User: Which surface of the invasin domain 3-containing protein from Escherichia albertii does this nanobody cover?

Target: MSLNSAITLDRTEYAAGELITVTVTLRDAQGNAVPDGAALLSGSSVTVEGADGPSGSWTGTDGTYTATWRAKTAGDDYHATLKL

Nanobody: EVQLLESGGGLVQPGGSLRLSCAASGRTDSIGIMGWFRQAPGKGREFVATIYWSGDNTYYGDSVKGRFTISRDNSKNTAYLQMNSLRAEDTAVYYCAASDGIITLSRGRARYDYWGQGTQVTVSS

Predicted structure:
């Protein structure tokens, strides 16, 4: 994983109990997609403060991977963080 | 630890320009985003601009959009804020901030883990 990676959420606001879909794009130092990155994202590499999850395994291929969290409360200040 | 050092502040007349720099040192390989905030006397801290350390995605506060440009030079571990068409209301201490890891943004808001000491910008005739 490198500085060329990215993380996004699917919405700007969530209702209590709503699913938060987190997408990670994994790139190496040369900007190439990291294959099989779902295994690398297991554990605590990605956190979403104020949400429960991930609610399953990371899925995806060829550098783009998704997982879901569940919002504990309604709000517009959810953030996902990918630790490098 | 990451240390951030702002520079480039000063006194400028309305309509003028300044370029701020934020040099990062220490464990800089973990930085995911860098941003600029400002605080005028008696006011809360206001979001100014944020840039992802990869991919050149940028976000701006409404009061500075179109006048300020954030940029980066990863080879120098430095973010820049080009401030054009300055107004009296831009007078503030400007702070650089950086995240530990890559974090999503909500209207420029994020958790920033490291903060500089600030540089004063004064716009006065």
């Amino acid at each position: 994983m490198s500085l060329n990676s990215a993380i996004t959420l699917d919405r700007t606001e969530y209702a209590a109990g709503e699913l938060i879909t987190v997408t990670v794009t994994l790139r190496d130092a040369q900007g190439n997609a990291v294959p099989d990155g779902a295994a690398l994202l297991s554990g605590s590499s990605v956190t979403v403060e104020g949400a429960d999850g991930p609610s399953g395994s990371w899925t995806g291929t060829d550098g783009t991977y998704t997982a879901t969290w569940r919002a504990k409360t309604a709000g517009d200040d959810y953030h996902a963080t990918l630790k490098l | 630890e990451v240390q951030l050092l702002e520079s480039g502040g000063g006194l400028v007349q309305p309509g003028g320009s300044l370029r701020l720099s934020c040099a990062a040192s220490g464990r800089t390989d973990s930085i995911g985003i860098m941003g600029w905030f400002r605080q005028a006397p008696g006011k809360g801290r206001e979001f100014v601009a944020t840039i992802y350390w990869s991919g050149d995605n940028t976000y701006y506060g409404d009061s500075v959009k179109g006048r300020f440009t954030i940029s980066r030079d990863n080879s120098k571990n430095t973010a820049y804020l080009q401030m054009n068409s300055l107004r009296a209301e831009d007078t503030a201490v400007y702070y650089c901030a950086a995240s530990d890891g890559i974090i999503t943004l909500s209207r420029g808001r994020a958790r920033y883990d490291y903060w500089g000491q600030g540089t004063q910008v004064t716009v006065s005739s």

Model: It covers target residues L3 to L9 and D76 to K83, plus E49, mostly through CDR3. That loop pairs its backbone with the target's A80 and L82 and surrounds them with salt bridges. Numbering runs sequentially along each chain, without an antibody scheme. All structures and binding effects here are model predictions, not experimental findings.

User: The first step is G108->R in CDR3, where the glycine has no steady target contact. What happens?

Model: Predicted binding is sharply reduced, and the model cannot place the nanobody reliably. Lost contacts don't explain this; the loop may need glycine's backbone freedom.

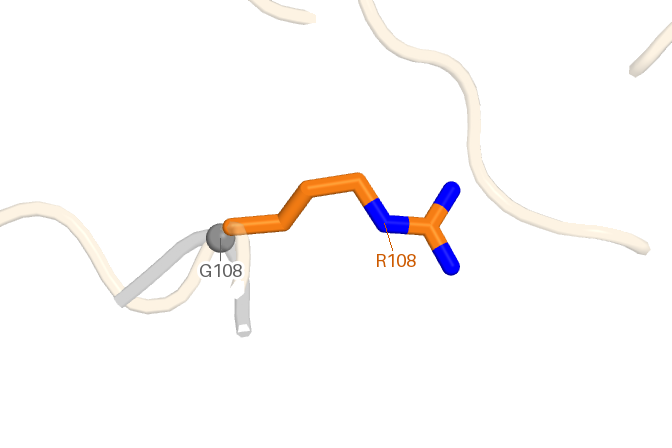
G108->R, with no target residue near enough to draw; close-ups show old side chains in gray, new ones in orange and target residues in blue. Dashes in these pictures mark polar contacts in a single prediction; the text follows the consensus of the predictions, so the two can differ.

User: What about D29->E in CDR1? The aspartate only grazes the target's L3.

Model: Predicted binding is essentially unchanged. Glutamate keeps the charge and the same glancing contact, so its extra length seems to matter little. The parent sequence, meaning the best so far, keeps D29.

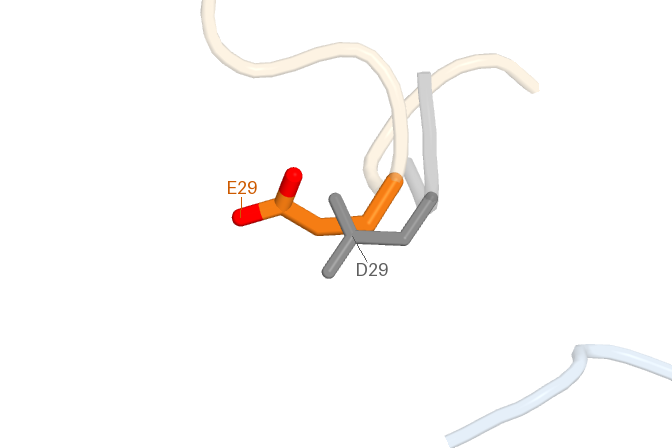
D29->E, with no target residue close enough to show.

User: CDR3's I103 rests against the target's H79. How does I103->Y fare?

Model: It greatly reduces predicted binding. No dependable pose emerges, perhaps because a rigid aromatic ring cannot fit where the compact isoleucine sits.

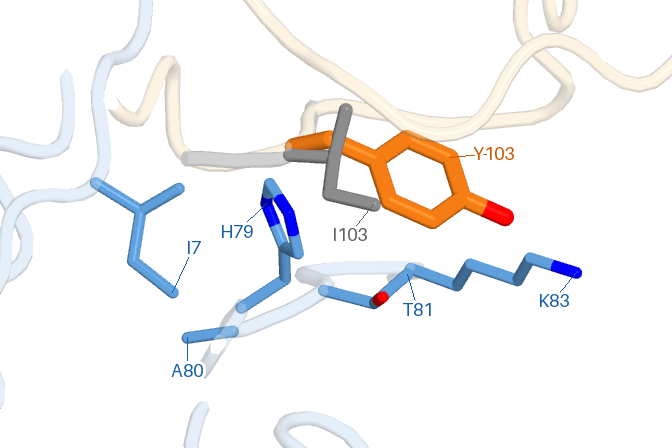
I103->Y beside target residues H79, A80 and T81.

User: S106 in CDR3 hydrogen-bonds to the backbone of the target's D76. What does S106->K do?

Model: Predicted binding is reduced, and the placement becomes uncertain. Lysine might seem suited to this acidic patch, but it probably cannot reproduce the close approach of a short hydroxyl side chain.

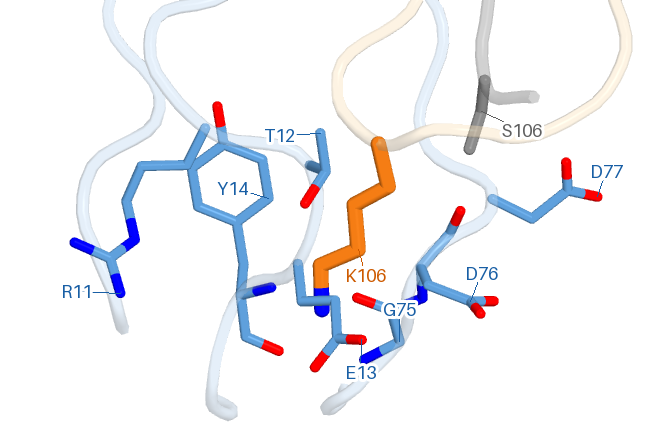
S106->K laid onto the parent's pose, near target residues T12, D76 and D77.

User: And S106->G, at that same hydrogen bond?

Model: This also reduces predicted binding and leaves no reliable pose. Glycine adds no bulk, so the missing hydroxyl or a looser loop is a likelier cause than crowding.

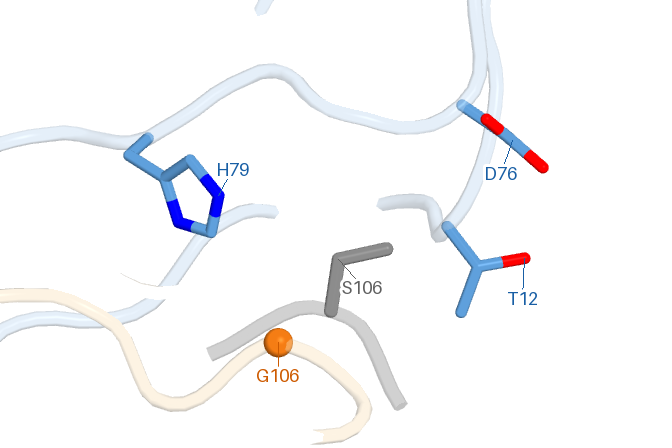
S106->G with target residues T12, D76 and H79.

User: Next is I102->N. This CDR3 isoleucine lies against the target's S5 and L82 and pairs backbones with L82.

Model: The result is a large reduction in predicted binding, with no settled pose. Asparagine could still offer the backbone bond, but its polar amide is probably a poor partner for the greasy leucine.

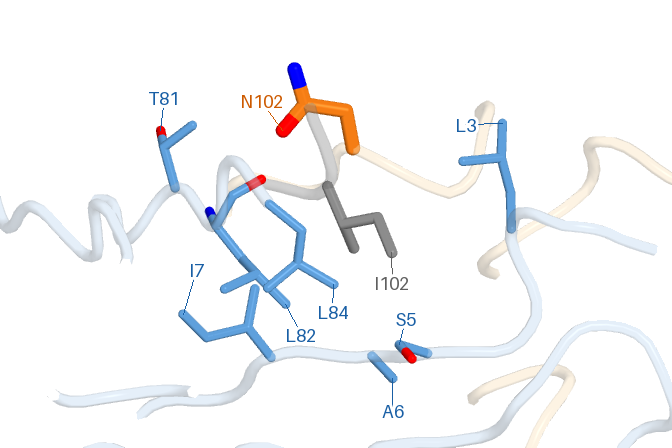
I102->N among target residues S5, I7 and L82.

User: What about D29->Q + R111->H? D29 skims the target's L3, while CDR3's R111 forms a salt bridge with its E49.

Model: Together they reduce predicted binding, and the pose is uncertain. Histidine is shorter than arginine and mostly neutral, but with both mutations made at once, neither can be singled out.

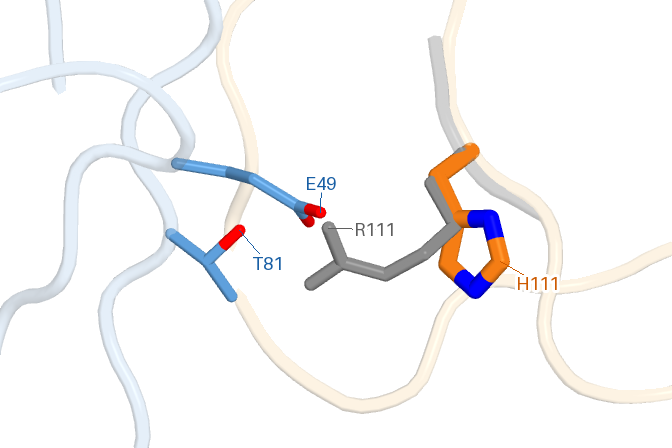
R111->H with target residues E49 and T81.

User: Back at the contact with the target's H79, how does I103->M do?

Model: Predicted binding is reduced, though less than with tyrosine, and again the nanobody has no clear placement. Methionine is hydrophobic too, so isoleucine's branched shape may matter, perhaps by keeping the backbone extended.

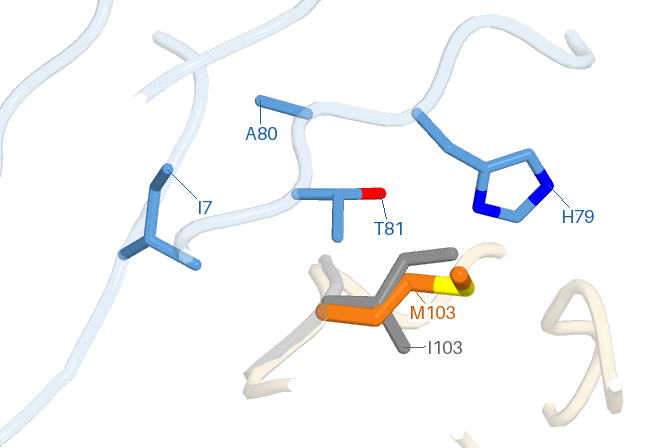
I103->M near target residues H79, A80 and T81.

User: CDR3's R109 forms salt bridges with the target's D76 and D77. What follows from R109->W?

Model: Predicted binding is heavily reduced, with no trustworthy pose. Tryptophan removes the positive charge and brings a bulky ring, a likely mismatch for the aspartates.

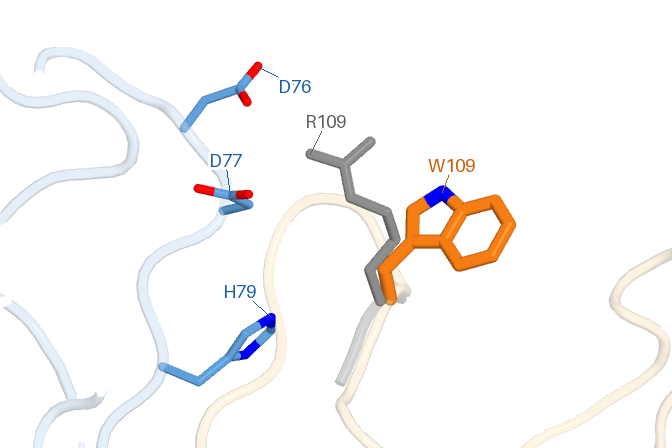
R109->W facing target residues D76 and D77.

User: And R109->K, opposite those same aspartates?

Model: A smaller but clear reduction in predicted binding follows, and the pose stays unresolved. Charge alone seems insufficient; arginine's broad, flat tip may span neighbouring carboxylates better than lysine's amine.

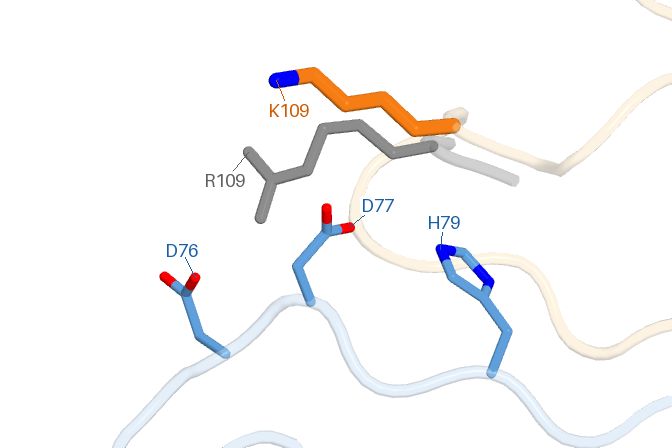
R109->K facing target residues D76 and D77.

User: Now M34->I + T104->S. M34 in CDR1 has no steady target contact. T104 in CDR3 touches the target's I7, T8, L9 and A80, and hydrogen-bonds with H79 and A80.

Model: Predicted binding is improved, and both mutations enter the parent sequence. I34 makes no steady contact either. S104 keeps the hydrogen bonds and the packing on I7 and T8, but no longer packs against L9 or A80, while the binder's I102 gains the target's A6. Dropping a methyl may let the loop settle, or I34 may help from within the fold; their effects can't be separated.

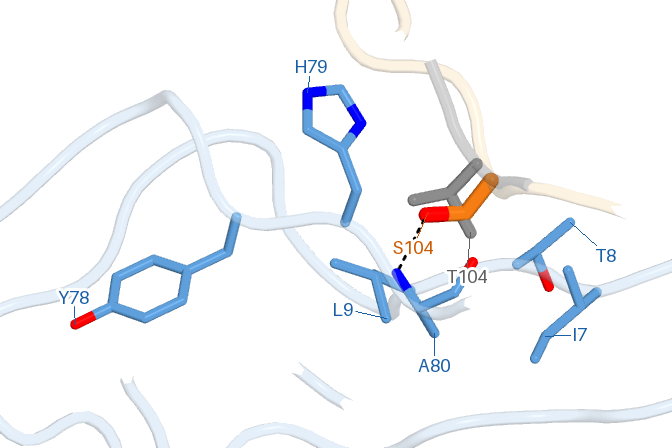
T104->S among target residues I7, T8, L9 and A80.

User: On that parent, what does G101->L do? This CDR3 glycine brushes the target's T81, L82 and K83.

Model: It reduces predicted binding severely, leaving no convincing pose. The backbone pairing begins next door, so there may be no room for a leucine side chain.

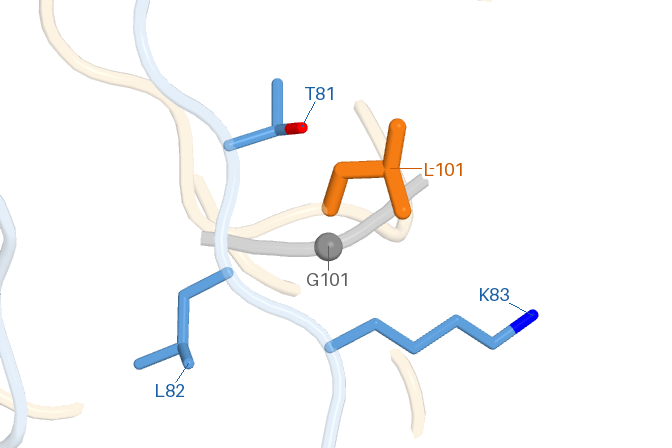
G101->L alongside target residues T81, L82 and K83.

User: How does S106->G fare in this background, where the serine still bonds to the target's D76 backbone?

Model: Once more, predicted binding is reduced. G106 only skims the target's H79, and the binder's S104 loses its packing on T8. The side chain at 106 may therefore help seat the nearby loop.

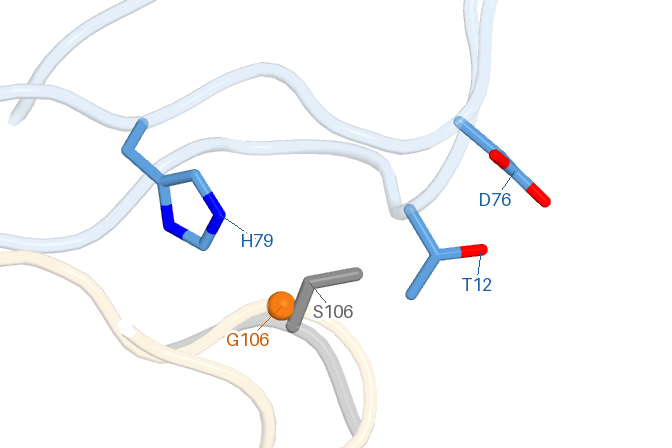
S106->G in the updated parent, near target residues T12, D76 and H79.

User: And S106->T, replacing that same partner of D76?

Model: Threonine improves predicted binding and joins the parent sequence. It packs against the target's T12, while the D76 bond is no longer seen. The added methyl probably supplies useful surface while keeping the residue short.

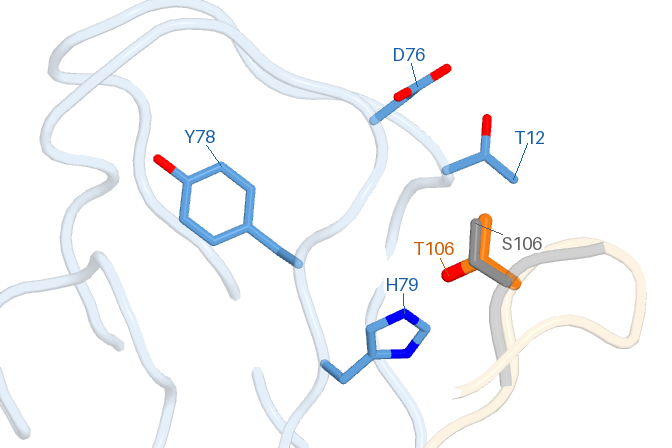
S106->T with target residues T12, D76 and H79.

User: S104 sits against the target's I7 and T8 and hydrogen-bonds with H79 and A80. What about S104->H?

Model: Predicted binding is greatly reduced, and no firm pose is found. Serine and threonine both fit between these target segments, whereas a ring probably forces them and the loop apart.

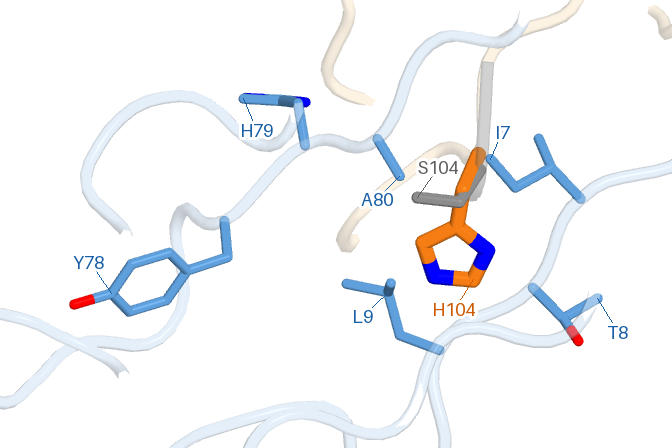
S104->H among target residues I7, T8, H79 and A80.

User: Next comes Y52->H + G108->R. CDR2's Y52 lightly touches the target's A6 and I7, and G108 has no steady contact.

Model: The pair brings a steep reduction in predicted binding and an uncertain pose. G108->R did similar damage alone in the starting design and could account for it, so this says little about histidine at 52.

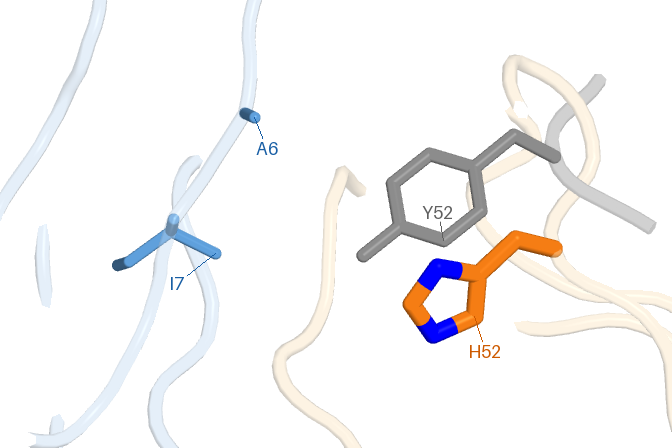
Y52->H near target residues A6 and I7.

User: In the current parent, R111 has its salt bridge with the target's E49 and a hydrogen bond to T81. What does R111->A do?

Model: Predicted binding is greatly improved, and the mutation is carried forward. The pose shifts, with A111 packing on the target's H79. The binder's Y52 gains a hydrogen bond to the I7 backbone, its Y59 meets T12, and its I102 reaches I7. Besides the arginine's contacts, the binder gives up D100's packing and salt bridge with K83 and S104's backbone bond to H79. The long arginine may have held the nanobody away from a better fit, and exposed salt bridges often contribute little because water competes for the charges.

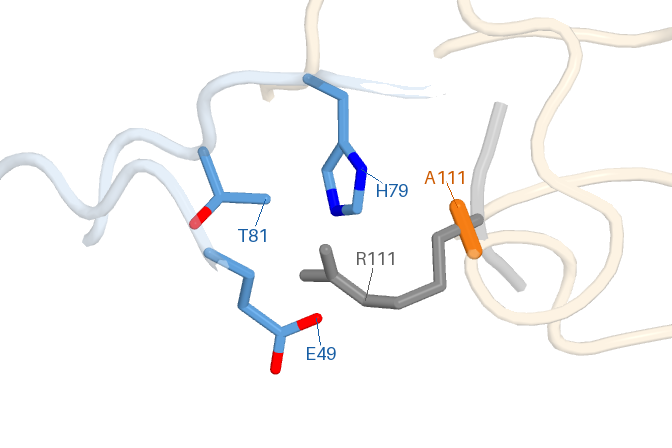
R111->A with target residues E49, H79 and T81.

User: T106 now hydrogen-bonds to the target's D77 backbone and leans on H79. What about T106->G?

Model: Predicted binding is reduced, so threonine stays. Glycine loses those contacts and merely grazes the target's Y78, again suggesting that this position needs a short side chain with a hydroxyl.

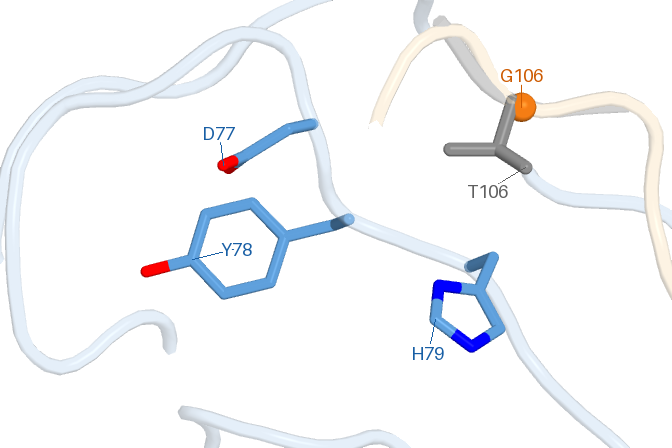
T106->G beside target residues D77, Y78 and H79.

User: Which design is best overall?

Model: The one carrying M34->I + T104->S + S106->T + R111->A. Its predicted binding is greatly improved over the start, and its interface is modelled with confidence.

Final sequence: EVQLLESGGGLVQPGGSLRLSCAASGRTDSIGIIGWFRQAPGKGREFVATIYWSGDNTYYGDSVKGRFTISRDNSKNTAYLQMNSLRAEDTAVYYCAASDGIISLTRGRAAYDYWGQGTQVTVSS

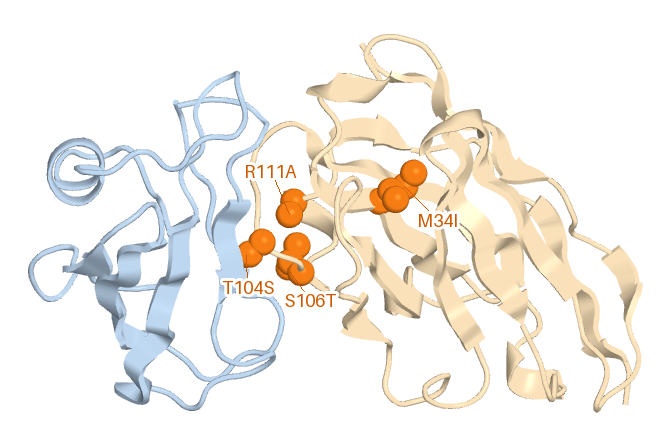
The whole final complex, with the target in pale blue, the binder in pale orange and side chains that differ from the start as orange spheres.

User: What does this target want from a binder?

Model: The predictions favor a CDR3 that pairs backbones with the target's A80 and L82 and fits closely on either side. On the binder, that means branched hydrophobic residues at 102 and 103: I102 covers the target's S5 to I7 and L82, and I103 covers H79 and T81. Position 104 suits a small hydroxyl residue against the target's I7 and T8. Threonine at 106 bonds to the D77 backbone and shares H79 with a small alanine at 111.

Around this core, the binder's R107 keeps a salt bridge to D76, and its Y52 and Y59 bond to the backbones of I7 and R11 while packing on T8 and T12, though no step isolates these residues. Arginine is preferred at 109 in the starting pose, but makes no steady contact in the final one.

The predictions argue against bulk in place of the binder's glycines at 101 and 108, a polar amide at 102, rings at 103 or 104, and glycine or lysine at 106. They also favor close packing at H79 over keeping the salt bridges to the target's E49 and K83.